# Antibody Recognition of the xRRM Domain of a La-Related Protein

The target was the xRRM domain of the La-related protein 7 homolog from Euplotes aediculatus.

Target sequence: ELSQSCFLKISKIPAGSKKYQIREALDCDRPSYIQYDDKETAVIRFKNSAMRTKFLESRNGAEILIKKNCVDIAKESNSKSFVNKYYQSCLIEEIDEATAQKIIKEIKDQRSSIDEIKA

Starting antibody Fv, with heavy (HC) and light (LC) chains each numbered sequentially: VH: EVQLVQSGAEVKKPGSSVKVSCKASGGSSGYYQISWVRQAPGQGLEWMGGIYPTSGTTNYAQKFQGRVTITADESTSTAYMELSSLRSEDTAVYYCARKSIVYSSGSDYGPSWGQGTLVTVSS VL: NFMLTQPHSVSESPGKTVTISCTRSSGIIANSKVYWYQQRPGSAPTTVIYRSSQRPSGVPDRFSGSIDSSSNSASLTISGLKTEDEADYYCQSYDRKKGTDVFGGGTKLTVL

Backbone model:
């Protein structure tokens, strides 16, 4: 069931984002792993369902903000009004293990296909 | 859209306790917080506490710590707020509200509010 | 806990625009989401803005929410005011350190 899952899906990640930006935006203890398609979608696995629960409750609906890579931030940017202009709010969804493994496989298959073309 | 229906109005004496229920119908699965908010006559909204029904985690406003107990029964989709040692200043309308804390693929309605329960404490 | 300060009252004529402010006393307002509730006399609150800027289904697009980090405040803006918008409006945010919600004191909107 979704409540017992160790997984979250994060989508609408800004183009050009790197895995470390996702890790930093999560602002939590290290998850077991992050599987990221290098485009817009990542699957996050927590150590156990209790850790996922603690993360969800600590955020209480707060979204994950990642810098938009196609927009330069003005040098004077101490104003927090810049957040909406320069940062994108990512979507967080609960997913079960079966769905998570399907997405992870799709991401890995995409990378294997790319490697074959370059070889 | 979820609908929240609360129990009926109550008249209580000082020193007693009241327990108000909040039953959810409709809506989908997801991770939700149920909050209890009260409003004294002519006054604003005051948060009392909340519960995450799936985990049972509760948080209380400092003002009510020790006097309020919030519980939930997932099998009946019902949350409860019990306030003890009632005083005349506890006369208020008590509301429940339900807020999703994760994104849902369903319709976006924001937090839903119950209709309110008037609790009158008279000596 | 931090406080959320709203003006006690605001008024404006039908068809005009009002902005209701919600200023956070300590910490950074952008670190939590802000919710806006409308309460007509004798009625339960209803949500007009959630997650700082999102409108629930059924809420007219003349309602909008925003955050101004320089003043550490949230704003509810209602354009094209109608007499039916006359109500009390509350902002609400979340204290992540304490795990508690915080409500503003409320603003009475009068449409003259």
């Amino acid at each position: 069931e979704l409540s017992q899952s160790c997984f979250l899906k994060i989508s609408k990640i800004p183009a050009g984002s790197k895995k470390y930006q996702i890790r930093e935006a999560l602002d939590c203890d290290r998850p077991s792993y992050i599987q990221y398609d290098d485009k817009e979608t990542a699957v996050i696995r927590f150590k156990n369902s209790a850790m996922r629960t603690k993360f969800l409750e600590s955020r209480n609906g707060a979204e994950i903000l990642i810098k938009k890579n196609c927009v330069d931030i003005a040098k004077e940017s101490n104003s927090k009004s810049f957040v909406n202009k320069y940062y994108q709010s990512c979507l967080i969804e609960e997913i079960d293990e079966a769905t998570a493994q399907k997405i992870i496989k799709e991401i890995k298959d995409q990378r294997s296909s790319i490697d074959e073309i370059k070889a | 859209e979820v609908q929240l229906v609360q129990s009926g109005a109550e008249v209580k004496k000082p020193g007693s306790s009241v327990k108000v229920s909040c039953k959810a119908s409709g809506g989908s699965s997801g991770y939700y917080q149920i909050s209890w908010v009260r409003q004294a006559p002519g006054q604003g909204l005051e948060w009392m506490g909340g519960i995450y029904p799936t985990s049972g985690t509760t948080n209380y406003a400092q003002k009510f710590q020790g006097r309020v107990t919030i519980t939930a029964d997932e099998s009946t989709s019902t949350a409860y707020m019990e306030l003890s040692s009632l005083r005349s200043e506890d006369t208020a309308v008590y509301y429940c509200a339900r807020k999703s804390i994760v994104y849902s693929s369903g319709s976006d309605y924001g937090p839903s509010w119950g209709q309110g329960t008037l609790v009158t404490v008279s000596s | 806990n931090f406080m959320l300060t709203q003006p006690h009252s605001v008024s404006e004529s039908p068809g005009k625009t009002v902005t209701i402010s919600c200023t956070r006393s300590s910490g950074i307002i952008a670190n939590s989401k802000v919710y806006w509730y409308q309460q007509r006399p004798g009625s339960a609150p209803t949500t007009v803005i959630y997650r700082s800027s999102q409108r629930p289904s059924g809420v007219p697009d003349r309602f909008s929410g925003s955050i101004d980090s320089s003043s550490n405040s949230a704003s509810l803006t209602i354009s094209g005011l109608k007499t039916e918008d006359e109500a009390d409006y509350y902002c609400q945010s979340y204290d992540r350190k304490k795990g508690t919600d915080v409500f503003g004191g409320g603003t009475k909107l009068t449409v003259l």

Nothing here was measured: the structures were modelled, and every effect on binding was judged by a computed interface score.

## 1. HC Y52F

The first candidate removed the hydroxyl from HC Tyr52 in CDR-H2. The starting antibody could not be placed reliably on the target, so this residue's partners were unknown. The change was expected to reduce affinity and was dropped. The hydroxyl may have mattered, but the model remained too uncertain to show how.

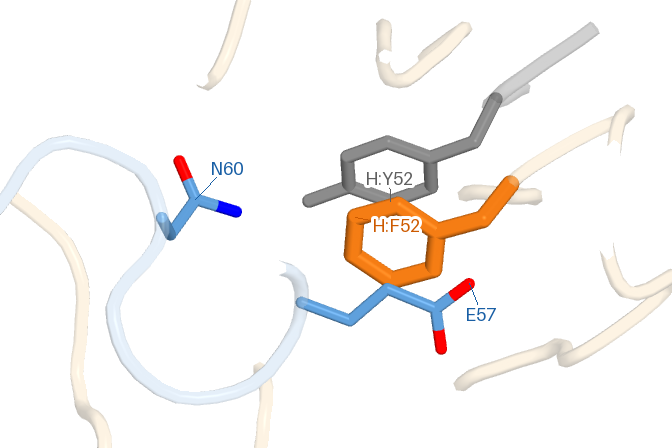
HC Y52F is shown with target Glu57 and Asn60, with the old side chain gray, the new one orange and target residues blue. The close-ups each come from a single predicted structure, whose polar contacts are dashed; some don't hold up in repeat predictions, and the text doesn't count them.

## 2. LC Y94S

Serine replaced LC Tyr94, a CDR-L3 residue whose contacts were likewise undefined. By the score, this candidate was inferior to the starting design, which remained the running best. No dependable binding geometry emerged, leaving the loss of aromatic surface as only a possible cause.

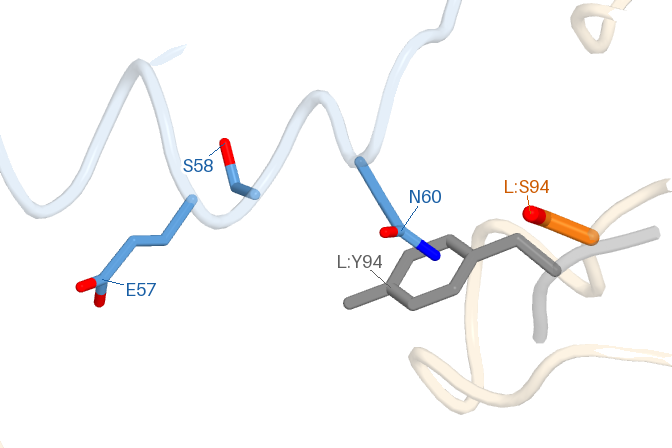
LC Y94S is shown with target Glu57, Ser58 and Asn60.

## 3. HC Y103F

In CDR-H3, HC Tyr103, also without assignable partners, became phenylalanine. Predicted affinity was essentially unchanged, and the tyrosine stayed. The placement was still uncertain, although the result suggested that this hydroxyl contributed little.

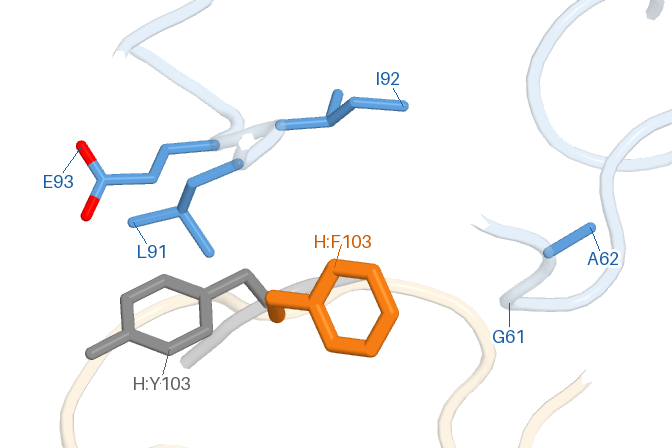
HC Y103F appears with target Gly61, Ala62, Leu91, Ile92 and Glu93.

## 4. LC K33A

LC Lys33 in CDR-L1, whose contacts could not be defined, was shortened to alanine. The change was expected to enhance affinity greatly, and the candidate became the running best.

The antibody now had a credible position, with LC Ala33 just grazing target Gly61 and Ala62. So faint a contact was unlikely to supply much attraction. More probably, the long, charged lysine had obstructed the approach to this target loop.

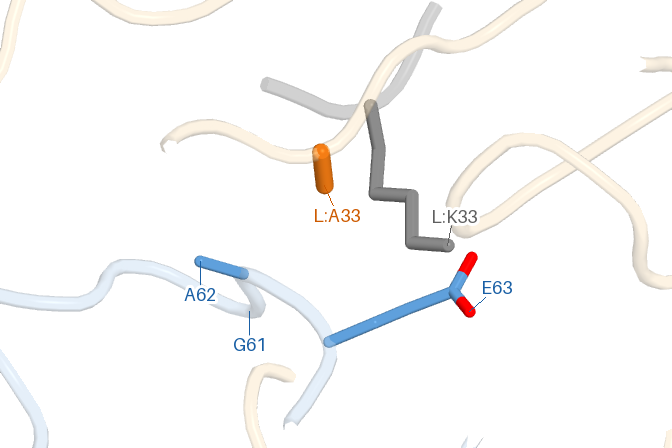
LC K33A is drawn with target Gly61, Ala62 and Glu63.

## 5. HC I101Y

HC Ile101 in CDR-H3, which nestled against target Leu56, Asn60 and Gly61, was changed to tyrosine. The candidate was far inferior by the score and was discarded.

The tyrosine touched target Leu56, Glu57 and Asn60, but not Gly61. HC Tyr31 left target Glu57 for Thr53 and the Ser3 backbone, while HC Tyr52 lost its hydrogen bond to the Glu57 backbone. The ring was probably too bulky for the site and unsettled its neighbours.

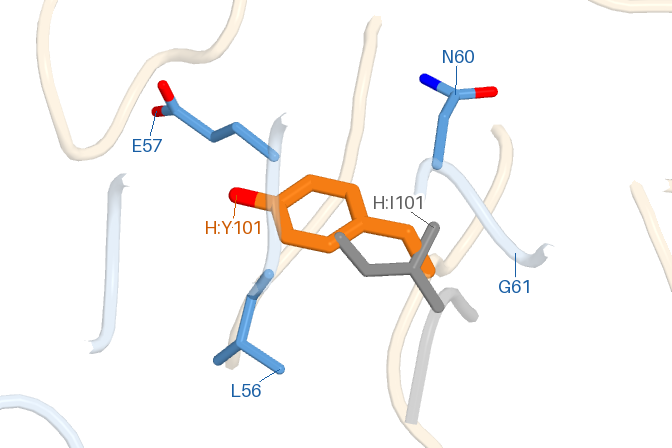
HC I101Y is shown with target Leu56, Glu57, Asn60 and Gly61.

## 6. LC A30L

Leucine was placed in CDR-L1 where LC Ala30 had only brushed target Leu65. Superior by the score, this candidate became the running best, carrying both LC K33A and LC A30L.

The leucine rested against target Val83, and LC Ser69 gained contact with target Phe82. A longer nonpolar side chain apparently reached a hydrophobic patch on this helix that alanine could not cover.

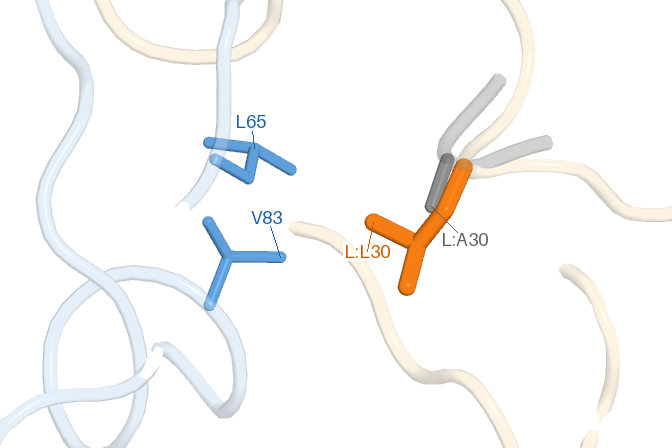
LC A30L appears with target Leu65 and Val83.

## 7. HC Y103K

In the running best, HC Tyr103 lay against target Leu91, and its backbone hydrogen-bonded to that of target Ile92. A change to lysine was expected to reduce affinity slightly and was not kept.

Lysine preserved the Leu91 contact but lost the backbone bond. Elsewhere, LC Leu30 reached target Leu65 and the LC Ile67 backbone bonded to target Ser81, while LC Ser69 left target Phe82. Poorer pairing with the target strand may explain the small cost.

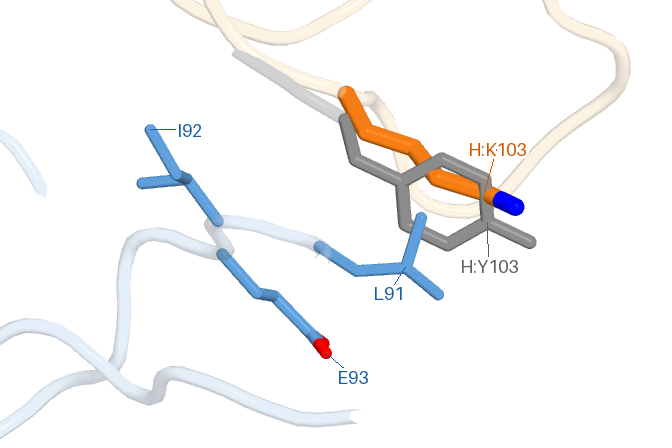
HC Y103K is drawn with target Leu91, Ile92 and Glu93.

## 8. HC V102H

Histidine replaced HC Val102, a CDR-H3 residue in hydrophobic contact with target Leu56. The candidate proved inferior by the score, so valine was retained.

The histidine instead touched and hydrogen-bonded to target Glu94, and the antibody shifted. HC Tyr31 turned toward target Ser3 and Arg52, and both it and HC Tyr52 lost their hydrogen bonds to target Glu57. The new polar interactions seemingly did not repay the loosened hold on Leu56 and Glu57.

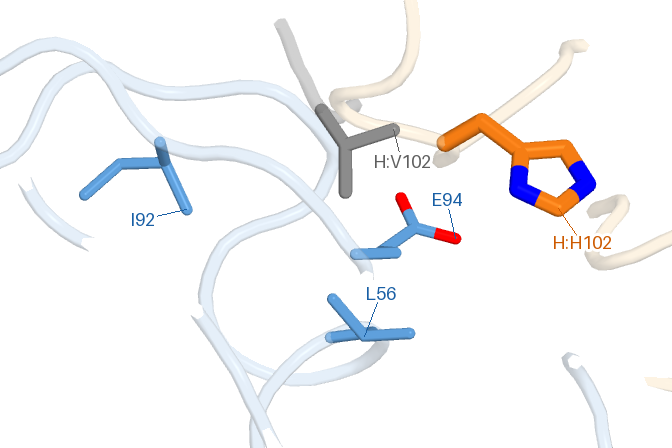
HC V102H is shown with target Leu56, Ile92 and Glu94.

## 9. HC Y52F

The change of HC Tyr52 to phenylalanine recurred, now with defined contacts: the tyrosine leaned on target Glu57 and hydrogen-bonded to its backbone and to target Asn60. The change was again expected to reduce affinity and was rejected.

The ring still met Glu57, but the hydrogen bonds vanished. HC Ser105 gained contact with target Leu91, while HC Thr57, HC Ile101 and LC Ser69 lost some packing. The hydroxyl thus appeared to provide an anchor that the ring alone could not.

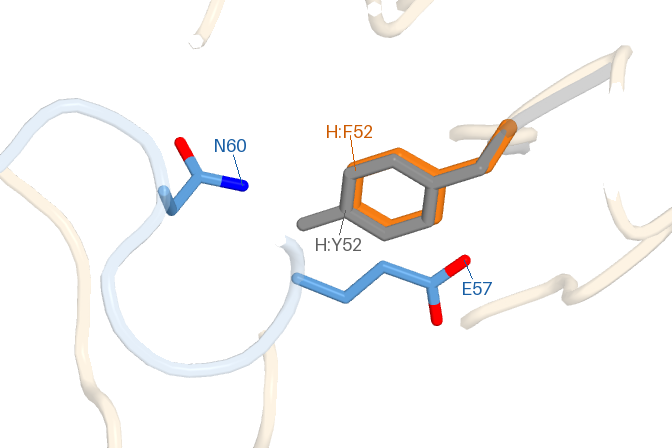
HC Y52F appears with target Glu57 and Asn60.

## 10. HC Y31N

HC Tyr31 in CDR-H1 covered target Leu56 and Glu57 and hydrogen-bonded to the latter. With asparagine in its place, the candidate was inferior by the score and went no further.

Asparagine kept contact with Leu56 but bonded to target Glu94 instead. HC Thr57 also lost its hold on Glu57, although HC Ile101 now touched that residue and HC Tyr103 engaged target Arg59. The shorter amide probably could not span the helix surface as tyrosine had.

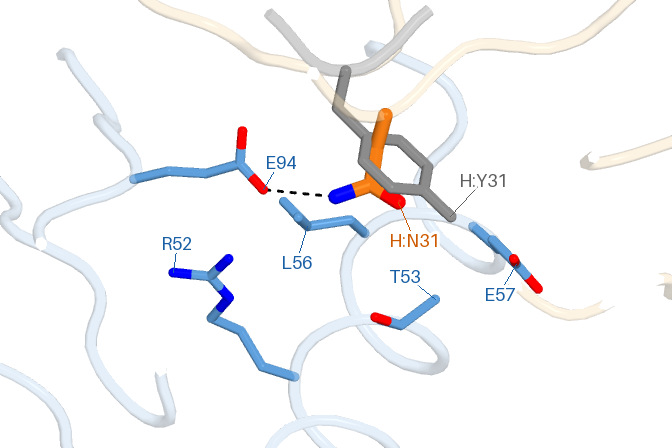
HC Y31N is drawn with target Arg52, Thr53, Leu56, Glu57 and Glu94.

## 11. HC Y103N

Asparagine was substituted for HC Tyr103, which touched target Leu91 and paired with the Ile92 backbone. The score put the candidate about level with the running best, which stood.

Asparagine preserved those interactions, packed against Ile92 and formed a further hydrogen bond to its backbone. Contacts elsewhere were both gained and lost; LC Arg51, for example, left target Glu63 for the Gly61 backbone. The aromatic ring seemed dispensable at this position.

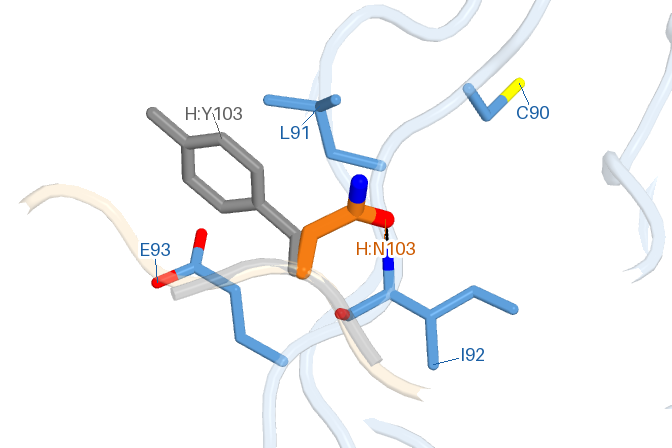
HC Y103N is shown with target Cys90, Leu91, Ile92 and Glu93.

## 12. HC K99Q

At the base of CDR-H3, HC Lys99, which donated a hydrogen bond to target Asn60, became glutamine. Reduced affinity was expected, and the lysine stayed.

Glutamine bonded to the Asn60 backbone instead, while LC Ser66 and LC Ser69 lost contact with target Ser81 and Phe82, respectively. Lysine's longer reach and charged amino group may have better suited the asparagine side chain.

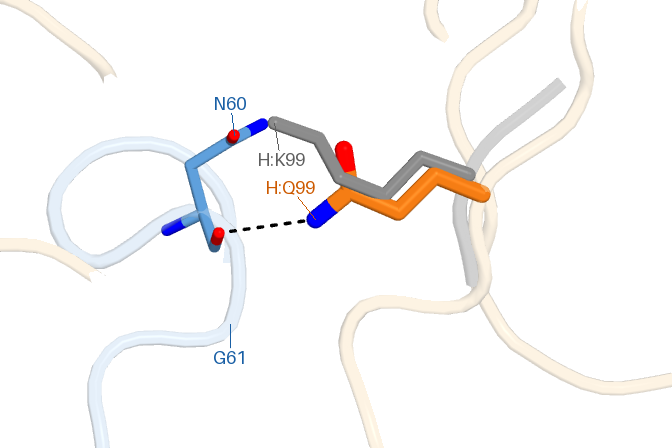
HC K99Q appears with target Asn60 and Gly61.

## 13. HC T57Y

Tyrosine took the place of HC Thr57 in CDR-H2, which both touched and hydrogen-bonded to target Glu57. This change was expected to reduce affinity sharply and was not carried forward.

The tyrosine still touched Glu57 but made no hydrogen bond. Although HC Tyr31 and HC Tyr103 found new partners, the LC lost packing against target Glu63, Ser81 and Phe82. Threonine likely held its hydroxyl at a suitable distance, whereas tyrosine overshot and disturbed the wider fit.

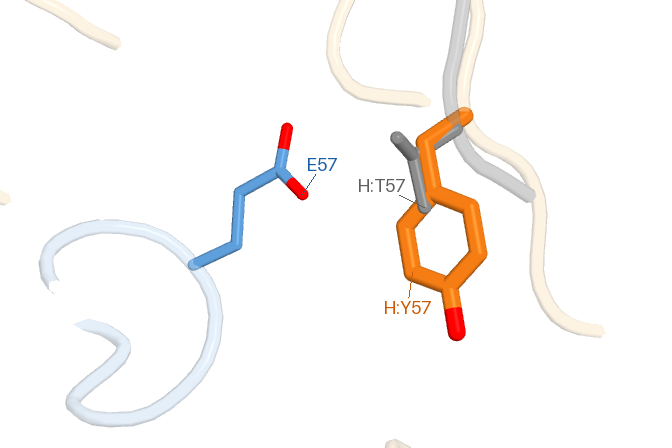
HC T57Y is drawn with target Glu57.

## 14. HC Y103D

HC Tyr103, still resting on target Leu91 and paired with the Ile92 backbone, was changed to aspartate. The candidate was slightly superior by the score and became the running best.

Aspartate kept those interactions and added a hydrogen bond to the Ile92 backbone, while LC Arg96 lost a salt bridge to target Asp27. Asparagine had added such a bond without benefit, so the contacts did not fully explain the gain. A mild preference for negative charge would fit the results with lysine, asparagine and phenylalanine, but remained conjecture.

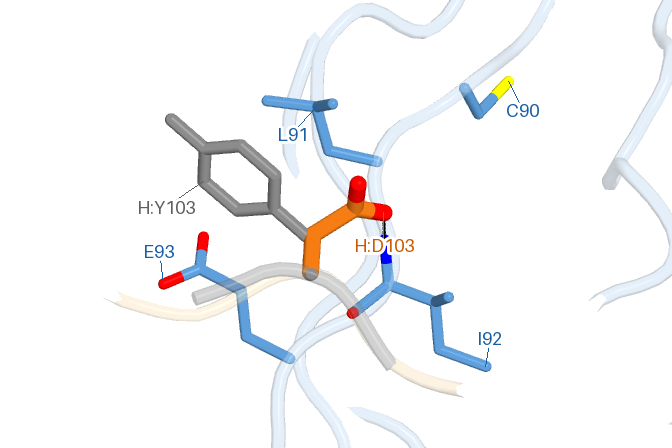
HC Y103D is shown with target Cys90, Leu91, Ile92 and Glu93.

## 15. HC I101F

Phenylalanine replaced HC Ile101, which sat against target Leu56, Asn60 and Gly61. By the score, the candidate was far inferior to the running best and was set aside.

The ring kept only the Asn60 contact. Despite some gains elsewhere, HC Thr57 lost its hydrogen bond to target Glu57, and packing was lost at target Val83 and Glu94. Since tyrosine had fared similarly, the likely problem was the ring's size and shape, with or without a hydroxyl.

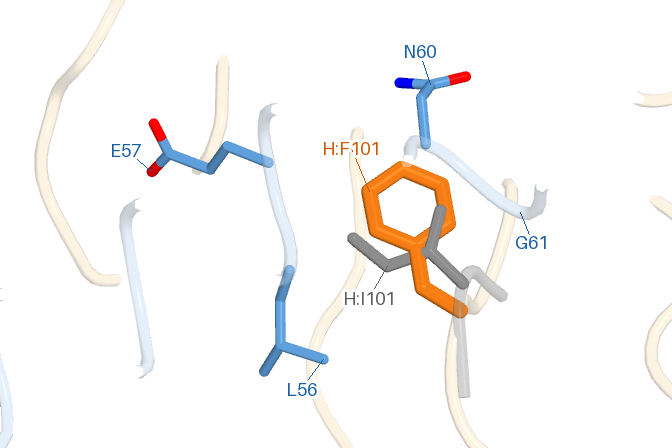
HC I101F appears with target Leu56, Glu57, Asn60 and Gly61.

## The resulting design and the target's preferences

The best design combined LC K33A, LC A30L and HC Y103D. Its interface was confidently modelled, and it was far superior to the start by the score.

Final sequence: VH: EVQLVQSGAEVKKPGSSVKVSCKASGGSSGYYQISWVRQAPGQGLEWMGGIYPTSGTTNYAQKFQGRVTITADESTSTAYMELSSLRSEDTAVYYCARKSIVDSSGSDYGPSWGQGTLVTVSS VL: NFMLTQPHSVSESPGKTVTISCTRSSGIILNSAVYWYQQRPGSAPTTVIYRSSQRPSGVPDRFSGSIDSSSNSASLTISGLKTEDEADYYCQSYDRKKGTDVFGGGTKLTVL

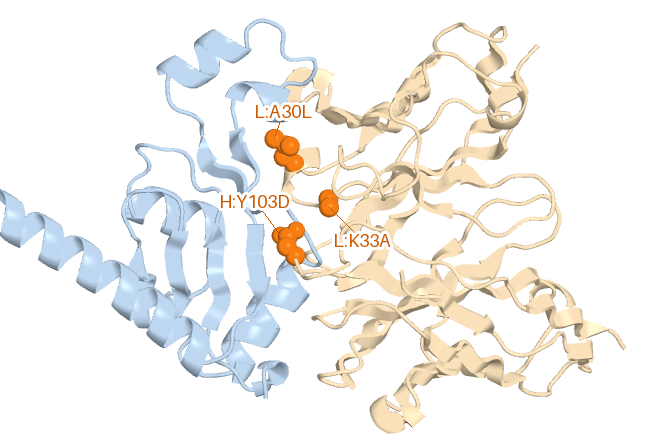
The whole final complex is shown with the target pale blue, the antibody pale orange and the changed side chains as orange spheres.

The predictions favored a binder centred on target Leu56, Glu57 and Asn60, where a helix gave way to a loop. Glu57 accepted hydrogen bonds from the hydroxyl-bearing HC Tyr31, HC Ser55 and HC Thr57, and through its backbone from HC Tyr52 and LC Tyr94. Asn60 had polar partners in HC Gln33, HC Tyr52 and HC Lys99. Leu56 was best served by the branched aliphatic side chains of HC Ile101 and HC Val102.

Around this core, the predictions favored a small residue at LC position 33, beside target Gly61 and Ala62, and a larger hydrophobic one at LC position 30, joining framework LC Ile67 on target Val83. HC position 103 tolerated several side chains, with aspartate marginally ahead and backbone pairing to target Ile92 apparently worth preserving.

The changes most strongly disfavored were aromatic rings at HC positions 57 and 101, and lysine at LC position 33 was also a large predicted liability. The predictions further argued against removing the HC Tyr52 hydroxyl, shortening HC Lys99 or LC Tyr94, or trading contacts at target Leu56 and Glu57 for a hydrogen bond to Glu94.